# Nanobody substitutions against an acyl carrier protein

The target is the acyl carrier protein of Mycoplasmopsis pullorum.

Target sequence: MNIKNEVLTKLQKISKKTVHENDQLKELNLDSLDIAELIVDIEQKYNVRVSDDELNQLKLVSDVVDLFEKLVSKK

Starting nanobody, numbered sequentially along the chain: QVQLVESGGGSVQAGGSLRLSCAASGKDISYFNSGWFRQAPGKEREGVAALLPRSGSTYYADSVKGRFTVSLDNAKNTVYLQMNSLKPEDTALYYCAAWFLLSPDVFDLDAIDYWGQGTQVTVSA

Predicted structure:
Amino acid sequence: MNIKNEVLTKLQKISKKTVHENDQLKELNLDSLDIAELIVDIEQKYNVRVSDDELNQLKLVSDVVDLFEKLVSKK
Amino acid sequence: QVQLVESGGGSVQAGGSLRLSCAASGKDISYFNSGWFRQAPGKEREGVAALLPRSGSTYYADSVKGRFTVSLDNAKNTVYLQMNSLKPEDTALYYCAAWFLLSPDVFDLDAIDYWGQGTQVTVSA
């Protein structure tokens, strides 16, 4: 399982840009539905749930990767 | 893509009860915040009730607290609004709504990602 590649691939498809882990999410011009598409799809695939506080703390692409790697590894 | 379809509206006398249903399709609605808004003729659309599954919190407009209850049935992918002790001032077009990102105002209309078509509730004196 490679959550990093899955996150990067989804973000590149949504944003239509080359995406790197150190990119800021807000610079990718994602709206609420784009963020939902990314987060909810991964949550459902791995049967995990992100809290509102965790969502509010996401700033970088790597933050999303790190969060899901942490959540999935605890299962 | 989430689609929301309301049902259960109608006419009732003051003091009566109605239960509105909002059937969601496309995605599991429990991953979204959801709730109910209403709009009376000549008035702005206002928040009624919200359910935030990630925190487990619910919110109600002051005018409906103690009378209305919002709930979610995961198996049916359906959000409900139970309306008891109805008053003529509850007469409005009721909309189901869903949204992903929270705003400081839980009923911020600009934060809503999906709207239903609305169902009419009419409460006669």
């Amino acid at each position: 399982m490679n959550i990093k590649n899955e996150v990067l691939t989804k973000l590149q498809k949504i944003s239509k840009k080359t995406v790197h882990e150190n990119d800021q999410l807000k610079e990718l011009n994602l709206d609420s539905l784009d963020i939902a598409e990314l987060i909810v799809d991964i949550e459902q695939k791995y049967n995990v749930r992100v809290s509102d506080d965790e969502l509010n703390q996401l700033k970088l692409v790597s933050d999303v990767v790190d969060l899901f790697e942490k959540l999935v590894s605890k299962k | 893509q989430v689609q929301l379809v309301e049902s259960g509206g109608g006419s009732v006398q003051a003091g009566g009860s109605l239960r509105l249903s909002c059937a969601a399709s496309g995605k599991d609605i429990s991953y979204f915040n959801s709730g109910w808004f209403r709009q009376a003729p000549g008035k702005e659309r206002e928040g009624v009730a919200a359910l935030l599954p990630r925190s487990g919190s619910t919110y109600y407009a002051d005018s409906v607290k103690g009378r209305f209850t919002v709930s979610l049935d995961n198996a049916k992918n359906t959000v409900y609004l139970q309306m008891n002790s109805l008053k003529p001032e509850d007469t409005a077009l009721y909309y189901c709504a869903a949204w992903f990102l929270l705003s400081p105002d839980v009923f911020d209309l600009d934060a809503i990602d999906y709207w239903g078509q609305g169902t009419q509730v009419t409460v006669s004196a």

All structures and effects on binding described here come from computation, not experiment.

## Candidate 1: Y31D, F100Y and L101V

In the starting design, Y31 of CDR1 rests against the target's V40, E43, Q44 and R49. In CDR3, F100 covers the target's I35, A36, I39, V40 and L55, while L101 touches its S32. Substituting all three brings a large predicted loss, with no reliable pose. A carboxylate near the target's E43 or a hydroxyl on its nonpolar patch could be costly, but the effects cannot be separated.

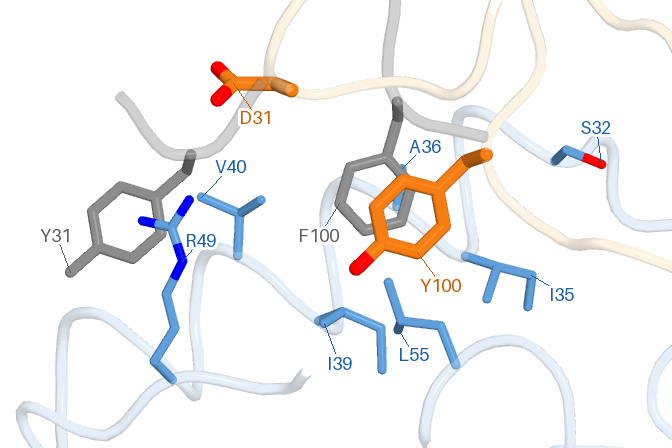
F100Y and Y31D near the target's I35, I39, V40 and R49, with old side chains gray, new ones orange and target residues blue. Dashes in these pictures mark polar contacts in a single prediction; the discussion ignores those that don't recur across predictions.

## Candidate 2: F32M, L101A and L102K

The binder's F32, L101 and L102 touch the target's A36, S32 and D52, respectively. With all three replaced, the nanobody is less likely to bind, by the model. K102 still lies against D52, but M32 and A101 find no lasting partner, and F100 loses the target's I35. Reduced packing plausibly outweighs the new contacts that CDR1 makes with the target's E37 and Q44.

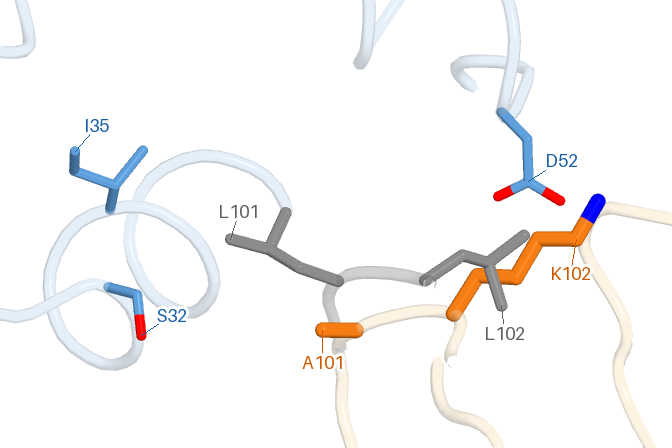
L102K and L101A with the target's S32, I35 and D52.

## Candidate 3: L102G

This substitution removes the CDR3 side chain that lies against the target's D52. The predicted loss is large, and the model cannot place the binder with confidence. In this setting, glycine may give up useful packing and loosen the loop.

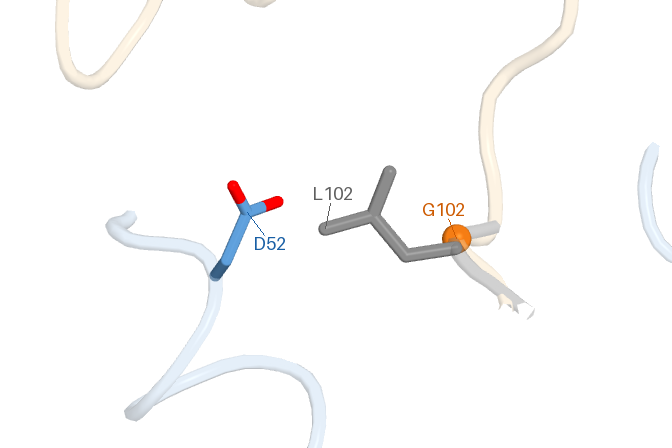
L102G near the target's D52, with the variant laid onto the earlier pose.

## Candidate 4: Y31L

Leucine replaces the CDR1 tyrosine that spans the target's V40, E43, Q44 and R49. By the model, binding becomes far less likely, and no dependable pose emerges. The starting arrangement seems to need more reach at this position than leucine offers.

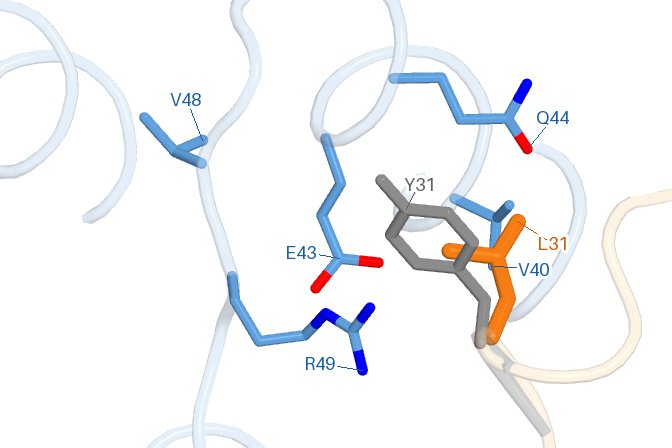
Y31L near the target's V40, E43, Q44 and R49, with the variant laid onto the earlier pose.

## Candidate 5: L52K

The binder's L52, in CDR2, has no consistent contact with the target. Lysine here produces a large predicted loss and leaves the pose uncertain. The contacts do not explain why.

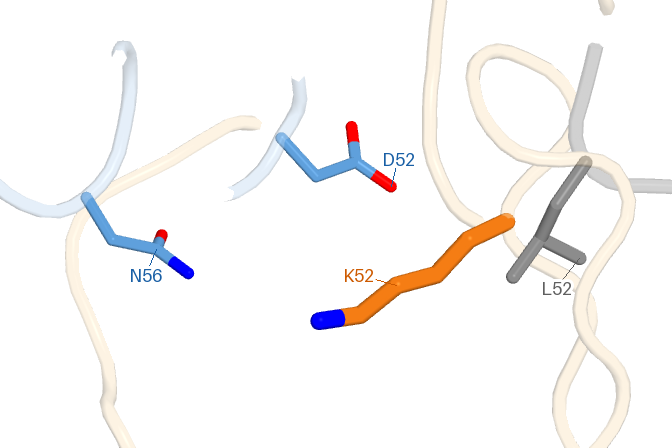
L52K with the target's D52 and N56.

## Candidate 6: R54K, L102K and D113G

R54 of CDR2 forms a salt bridge with the target's E43, hydrogen-bonds to its V50 backbone and lies against R49, D52 and L55. In CDR3, L102 touches the target's D52, while D113 hydrogen-bonds to its S32 and touches L33. The candidate is much less likely to bind, by the model, and has no reliable pose. Lysine keeps arginine's charge but lacks its broad hydrogen-bonding group, and glycine has no side chain to offer S32. Either could contribute.

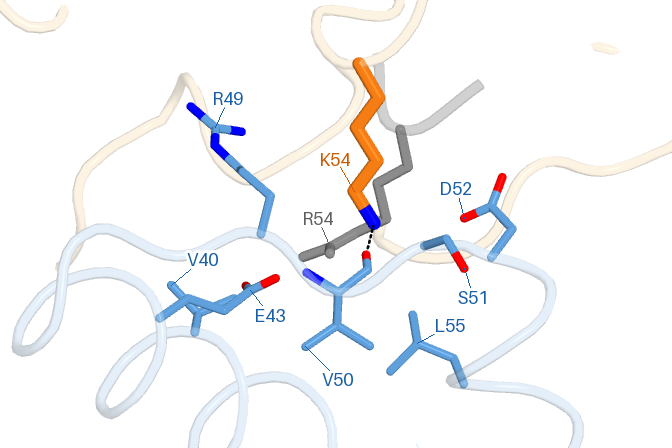
R54K among the target's E43, R49, V50, D52 and L55.

## Candidate 7: Y31L, L102G and P104S

The binder's Y31 lies on the target's V40, E43, Q44 and R49, and its L102 on the target's D52. P104, in CDR3, has no stable partner. Together these substitutions give a predicted gain, and the candidate becomes the working design.

The pose shifts. L31 only grazes the target's L33 and V40, the G102 backbone hydrogen-bonds to its N56, and S104 remains out of contact. The binder's S30 lets go of the target's R49, while Q1, K27 and F32 reach the target's D31, L33 and S32, respectively.

Y31L and L102G each cause a large predicted loss alone, so their effects depend on context. Removing proline may let CDR3 settle into a shape that suits the smaller residues, but P104S is never tested alone and cannot take the credit.

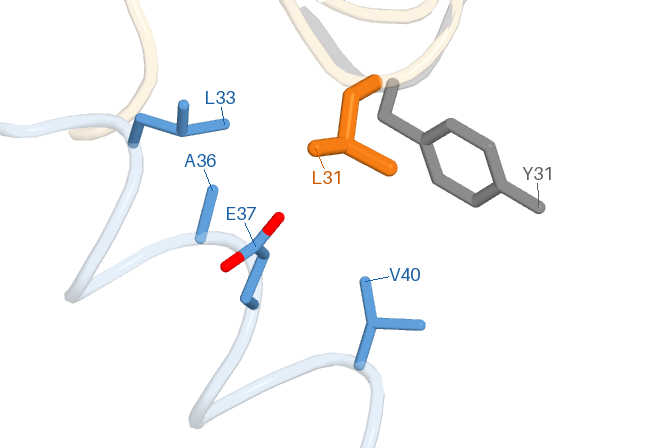
Y31L near the target's L33, A36, E37 and V40, with the old binder laid onto the new pose.

## Candidate 8: D105N

D105 sits in CDR3 without a regular target contact. Neutralizing it leaves the candidate about as likely to bind, by the model, and the working design keeps aspartate. N105 also stays clear of the target, which probably explains why the charge matters so little.

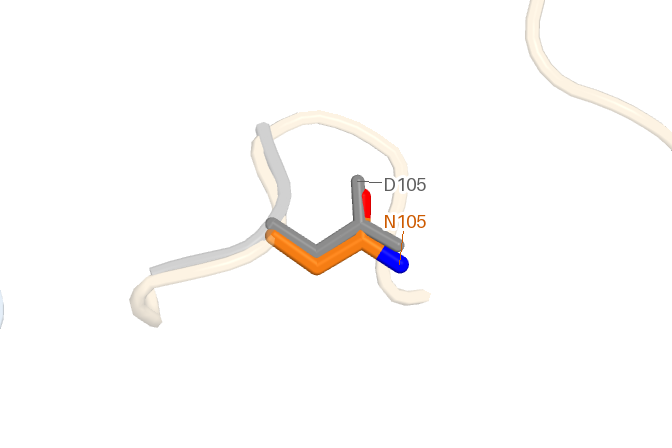
D105N, with no target residue close enough to be drawn.

## Candidate 9: D113N

The binder's D113 hydrogen-bonds to the target's S32 and nestles against it. Asparagine brings a large predicted loss, with no trustworthy pose. The two side chains are nearly the same size, so the carboxylate itself probably matters, either as a stronger hydrogen-bond acceptor or as a support for the loop.

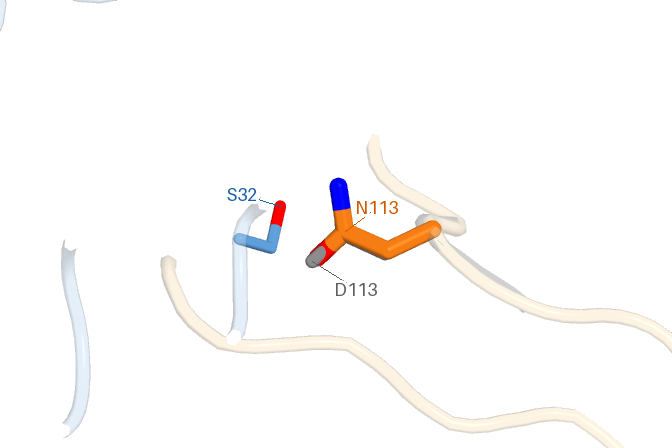
D113N beside the target's S32, with the variant laid onto the earlier pose.

## Candidate 10: D28T

D28, in CDR1, makes no sustained contact with the target. Threonine makes the nanobody more likely to bind, by the model, and joins the working design. T28 packs against the target's L33, as does framework residue V2, and R54 gains a backbone hydrogen bond with the target's R49. The binder's K27 gives up L33 and a salt bridge to the target's E37. Threonine's methyl group probably suits the exposed leucine better than a carboxylate does.

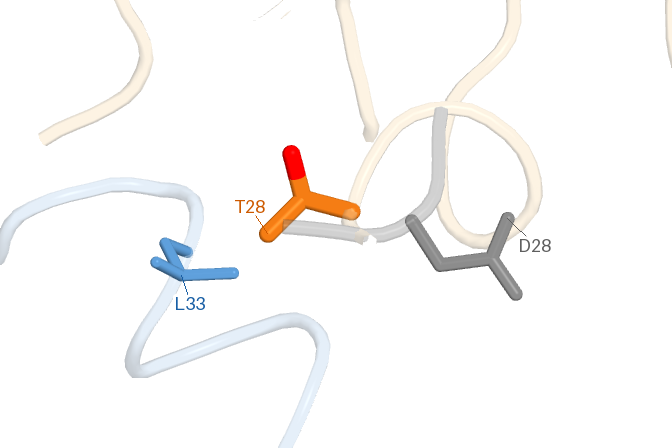
D28T beside the target's L33.

## Candidate 11: F32V, F100T and G102Q

The binder's F32 now rests on the target's S32 and L33, and F100 on its I35, A36, I39 and L55. The G102 backbone hydrogen-bonds to the target's N56. Replacing all three results in a large predicted loss and an unresolved pose. Removing both aromatic rings probably strips away much of the nonpolar packing, although glutamine may also disturb CDR3.

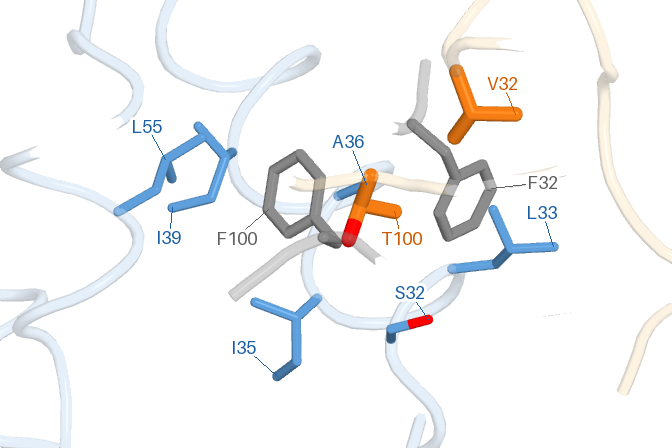
F100T and F32V with the target's S32, L33, I35, I39 and L55.

## Candidate 12: F100I

Here the only change is to the CDR3 ring covering the target's I35, A36, I39 and L55. The model rates binding as far less likely and finds no convincing pose. Hydrophobicity alone appears insufficient, since the shorter, branched isoleucine probably cannot span the patch as phenylalanine does.

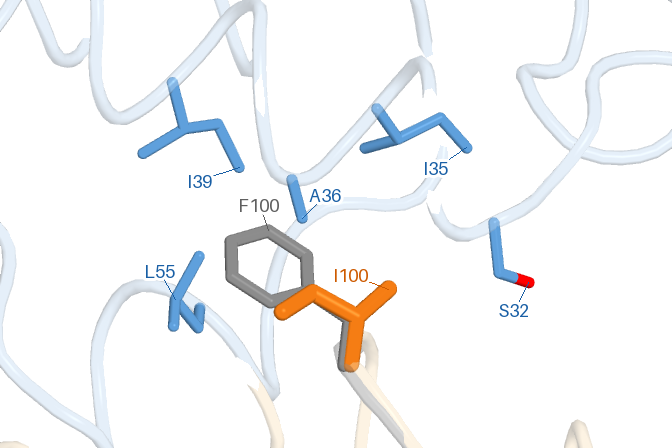
F100I against the target's I35, A36, I39 and L55.

## Candidate 13: F32L

The ring of the binder's F32 meets the target's S32 and L33. With leucine in its place, there is a predicted loss. L32 keeps L33 but no longer reaches S32. K27 takes over from T28 on the target's L33, and L101 loses the target's L58. The larger ring may both add contact and hold neighboring residues in position.

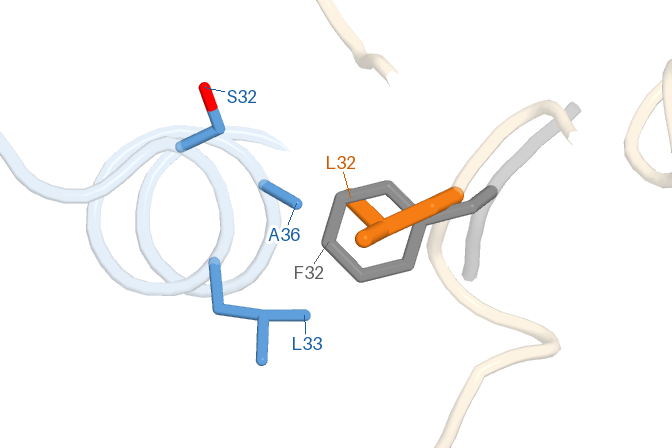
F32L near the target's S32, L33 and A36.

## Candidate 14: L52R, F100I and S103R

In the working design, the binder's L52 touches the target's D52, F100 covers the nonpolar patch around I39, and the backbone of S103 hydrogen-bonds to the target's N56. This combination is far less likely to bind, by the model, and its pose is uncertain. F100I alone causes a large predicted loss, so little can be concluded about the arginines beyond their failure to rescue it.

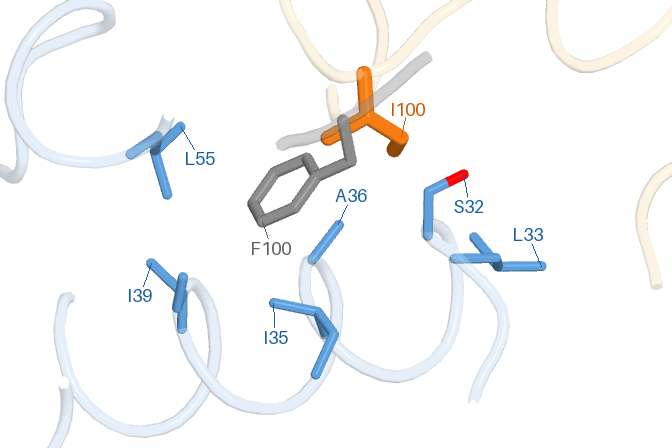
F100I with the target's L33, I35, A36, I39 and L55.

## Candidate 15: Y114N

Y114, at the end of CDR3, hydrogen-bonds to the target's D31 and to the backbone of S32 and L33, while also leaning on S32. A large predicted loss follows the substitution. N114 manages only a hydrogen bond to S32, and the binder's D113 loses its own bond to that serine. Asparagine is polar but probably too short to sustain the network.

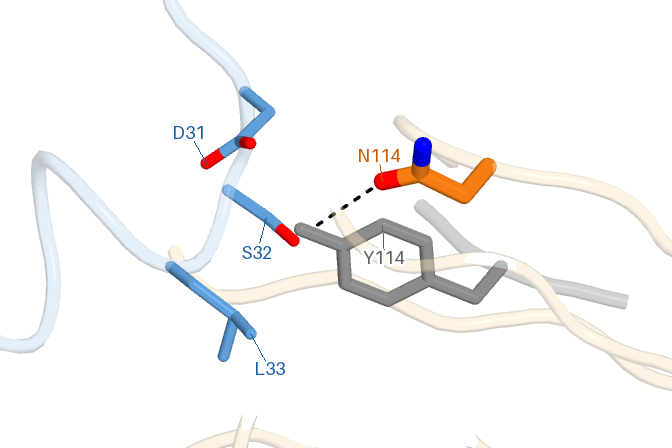
Y114N beside the target's D31, S32 and L33.

## Candidate 16: L31F, G102Y and D113L

The binder's L31 brushes the target's L33, A36, E37 and V40. Its G102 backbone hydrogen-bonds to the target's N56, and D113 to the target's S32. With these three substitutions, the model finds binding much less likely.

The pose shifts, restoring several of the starting contacts. F31 lies on the target's V40, E43, Q44 and R49, Y102 skims its D52, and L113 touches its L33. The hydrogen bonds from positions 102 and 113 disappear, as do the contacts of Q1, V2 and T28. The regained CDR1 contacts apparently do not compensate, though no single substitution can be blamed.

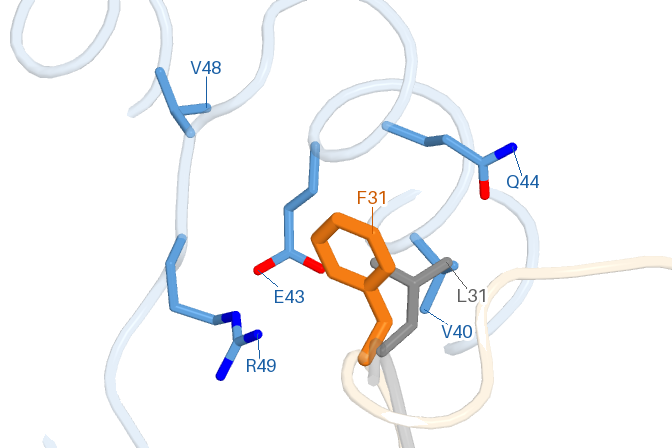
L31F near the target's V40, E43, Q44 and R49, with the old binder laid onto the new pose.

## Candidate 17: L52K

Lysine again replaces L52 of CDR2, which now lies against the target's D52. This time the result is a predicted gain, and the substitution is carried forward. K52 keeps the contact with D52. A backbone-to-backbone hydrogen bond between L101 and the target's N56 replaces the bond from G102, while L101 leaves the target's I35 and R54 loses its backbone bond with R49.

A positive charge near the aspartate is plausibly favorable, although no salt bridge is modelled. In the starting design, position 52 has no steady contact with D52, which may be why the same substitution fares so differently there.

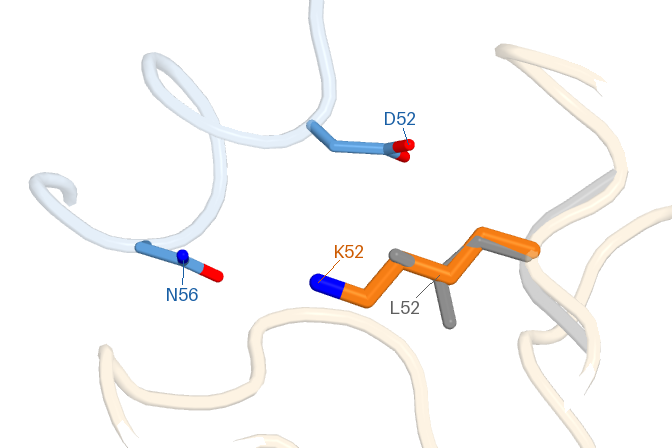
L52K alongside the target's D52 and N56.

## The resulting design

Candidate 17 is the best design overall, carrying D28T, Y31L, L52K, L102G and P104S. By the model, it is far more likely to bind than the starting nanobody, and its interface is predicted with confidence.

Final sequence: QVQLVESGGGSVQAGGSLRLSCAASGKTISLFNSGWFRQAPGKEREGVAALKPRSGSTYYADSVKGRFTVSLDNAKNTVYLQMNSLKPEDTALYYCAAWFLGSSDVFDLDAIDYWGQGTQVTVSA

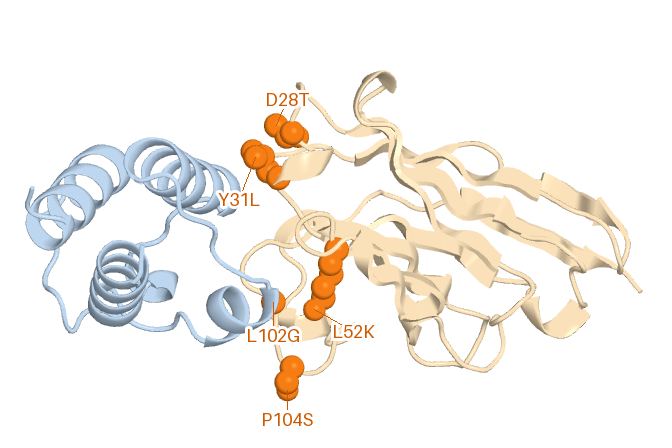
The whole final complex, with the target pale blue, the binder pale orange and side chains that differ from the start as orange spheres.

## What the predictions favor against this target

The predictions favor a phenylalanine at binder position 100, spread across the target's I35, A36, I39 and L55. Around the target's D31, S32 and L33, they favor a carboxylate at position 113, a long hydrogen-bonding tyrosine at 114 and an aromatic ring at 32. The target's L33 also accepts the small nonpolar surfaces of V2 and T28.

The target's acidic E43 and D52 pair with the binder's R54 and K52, although the value of arginine is not tested in isolation. The target's N56 bonds to the CDR3 backbone at L101 and S103, in a loop where G102 and S104 arrive together with L31 of CDR1.

The substitutions to avoid are those that shrink F32, F100 or Y114, or neutralize D113. Changes at positions 31, 52 and 102 need to be judged in context, because a predicted loss in one design can become part of a predicted gain in another.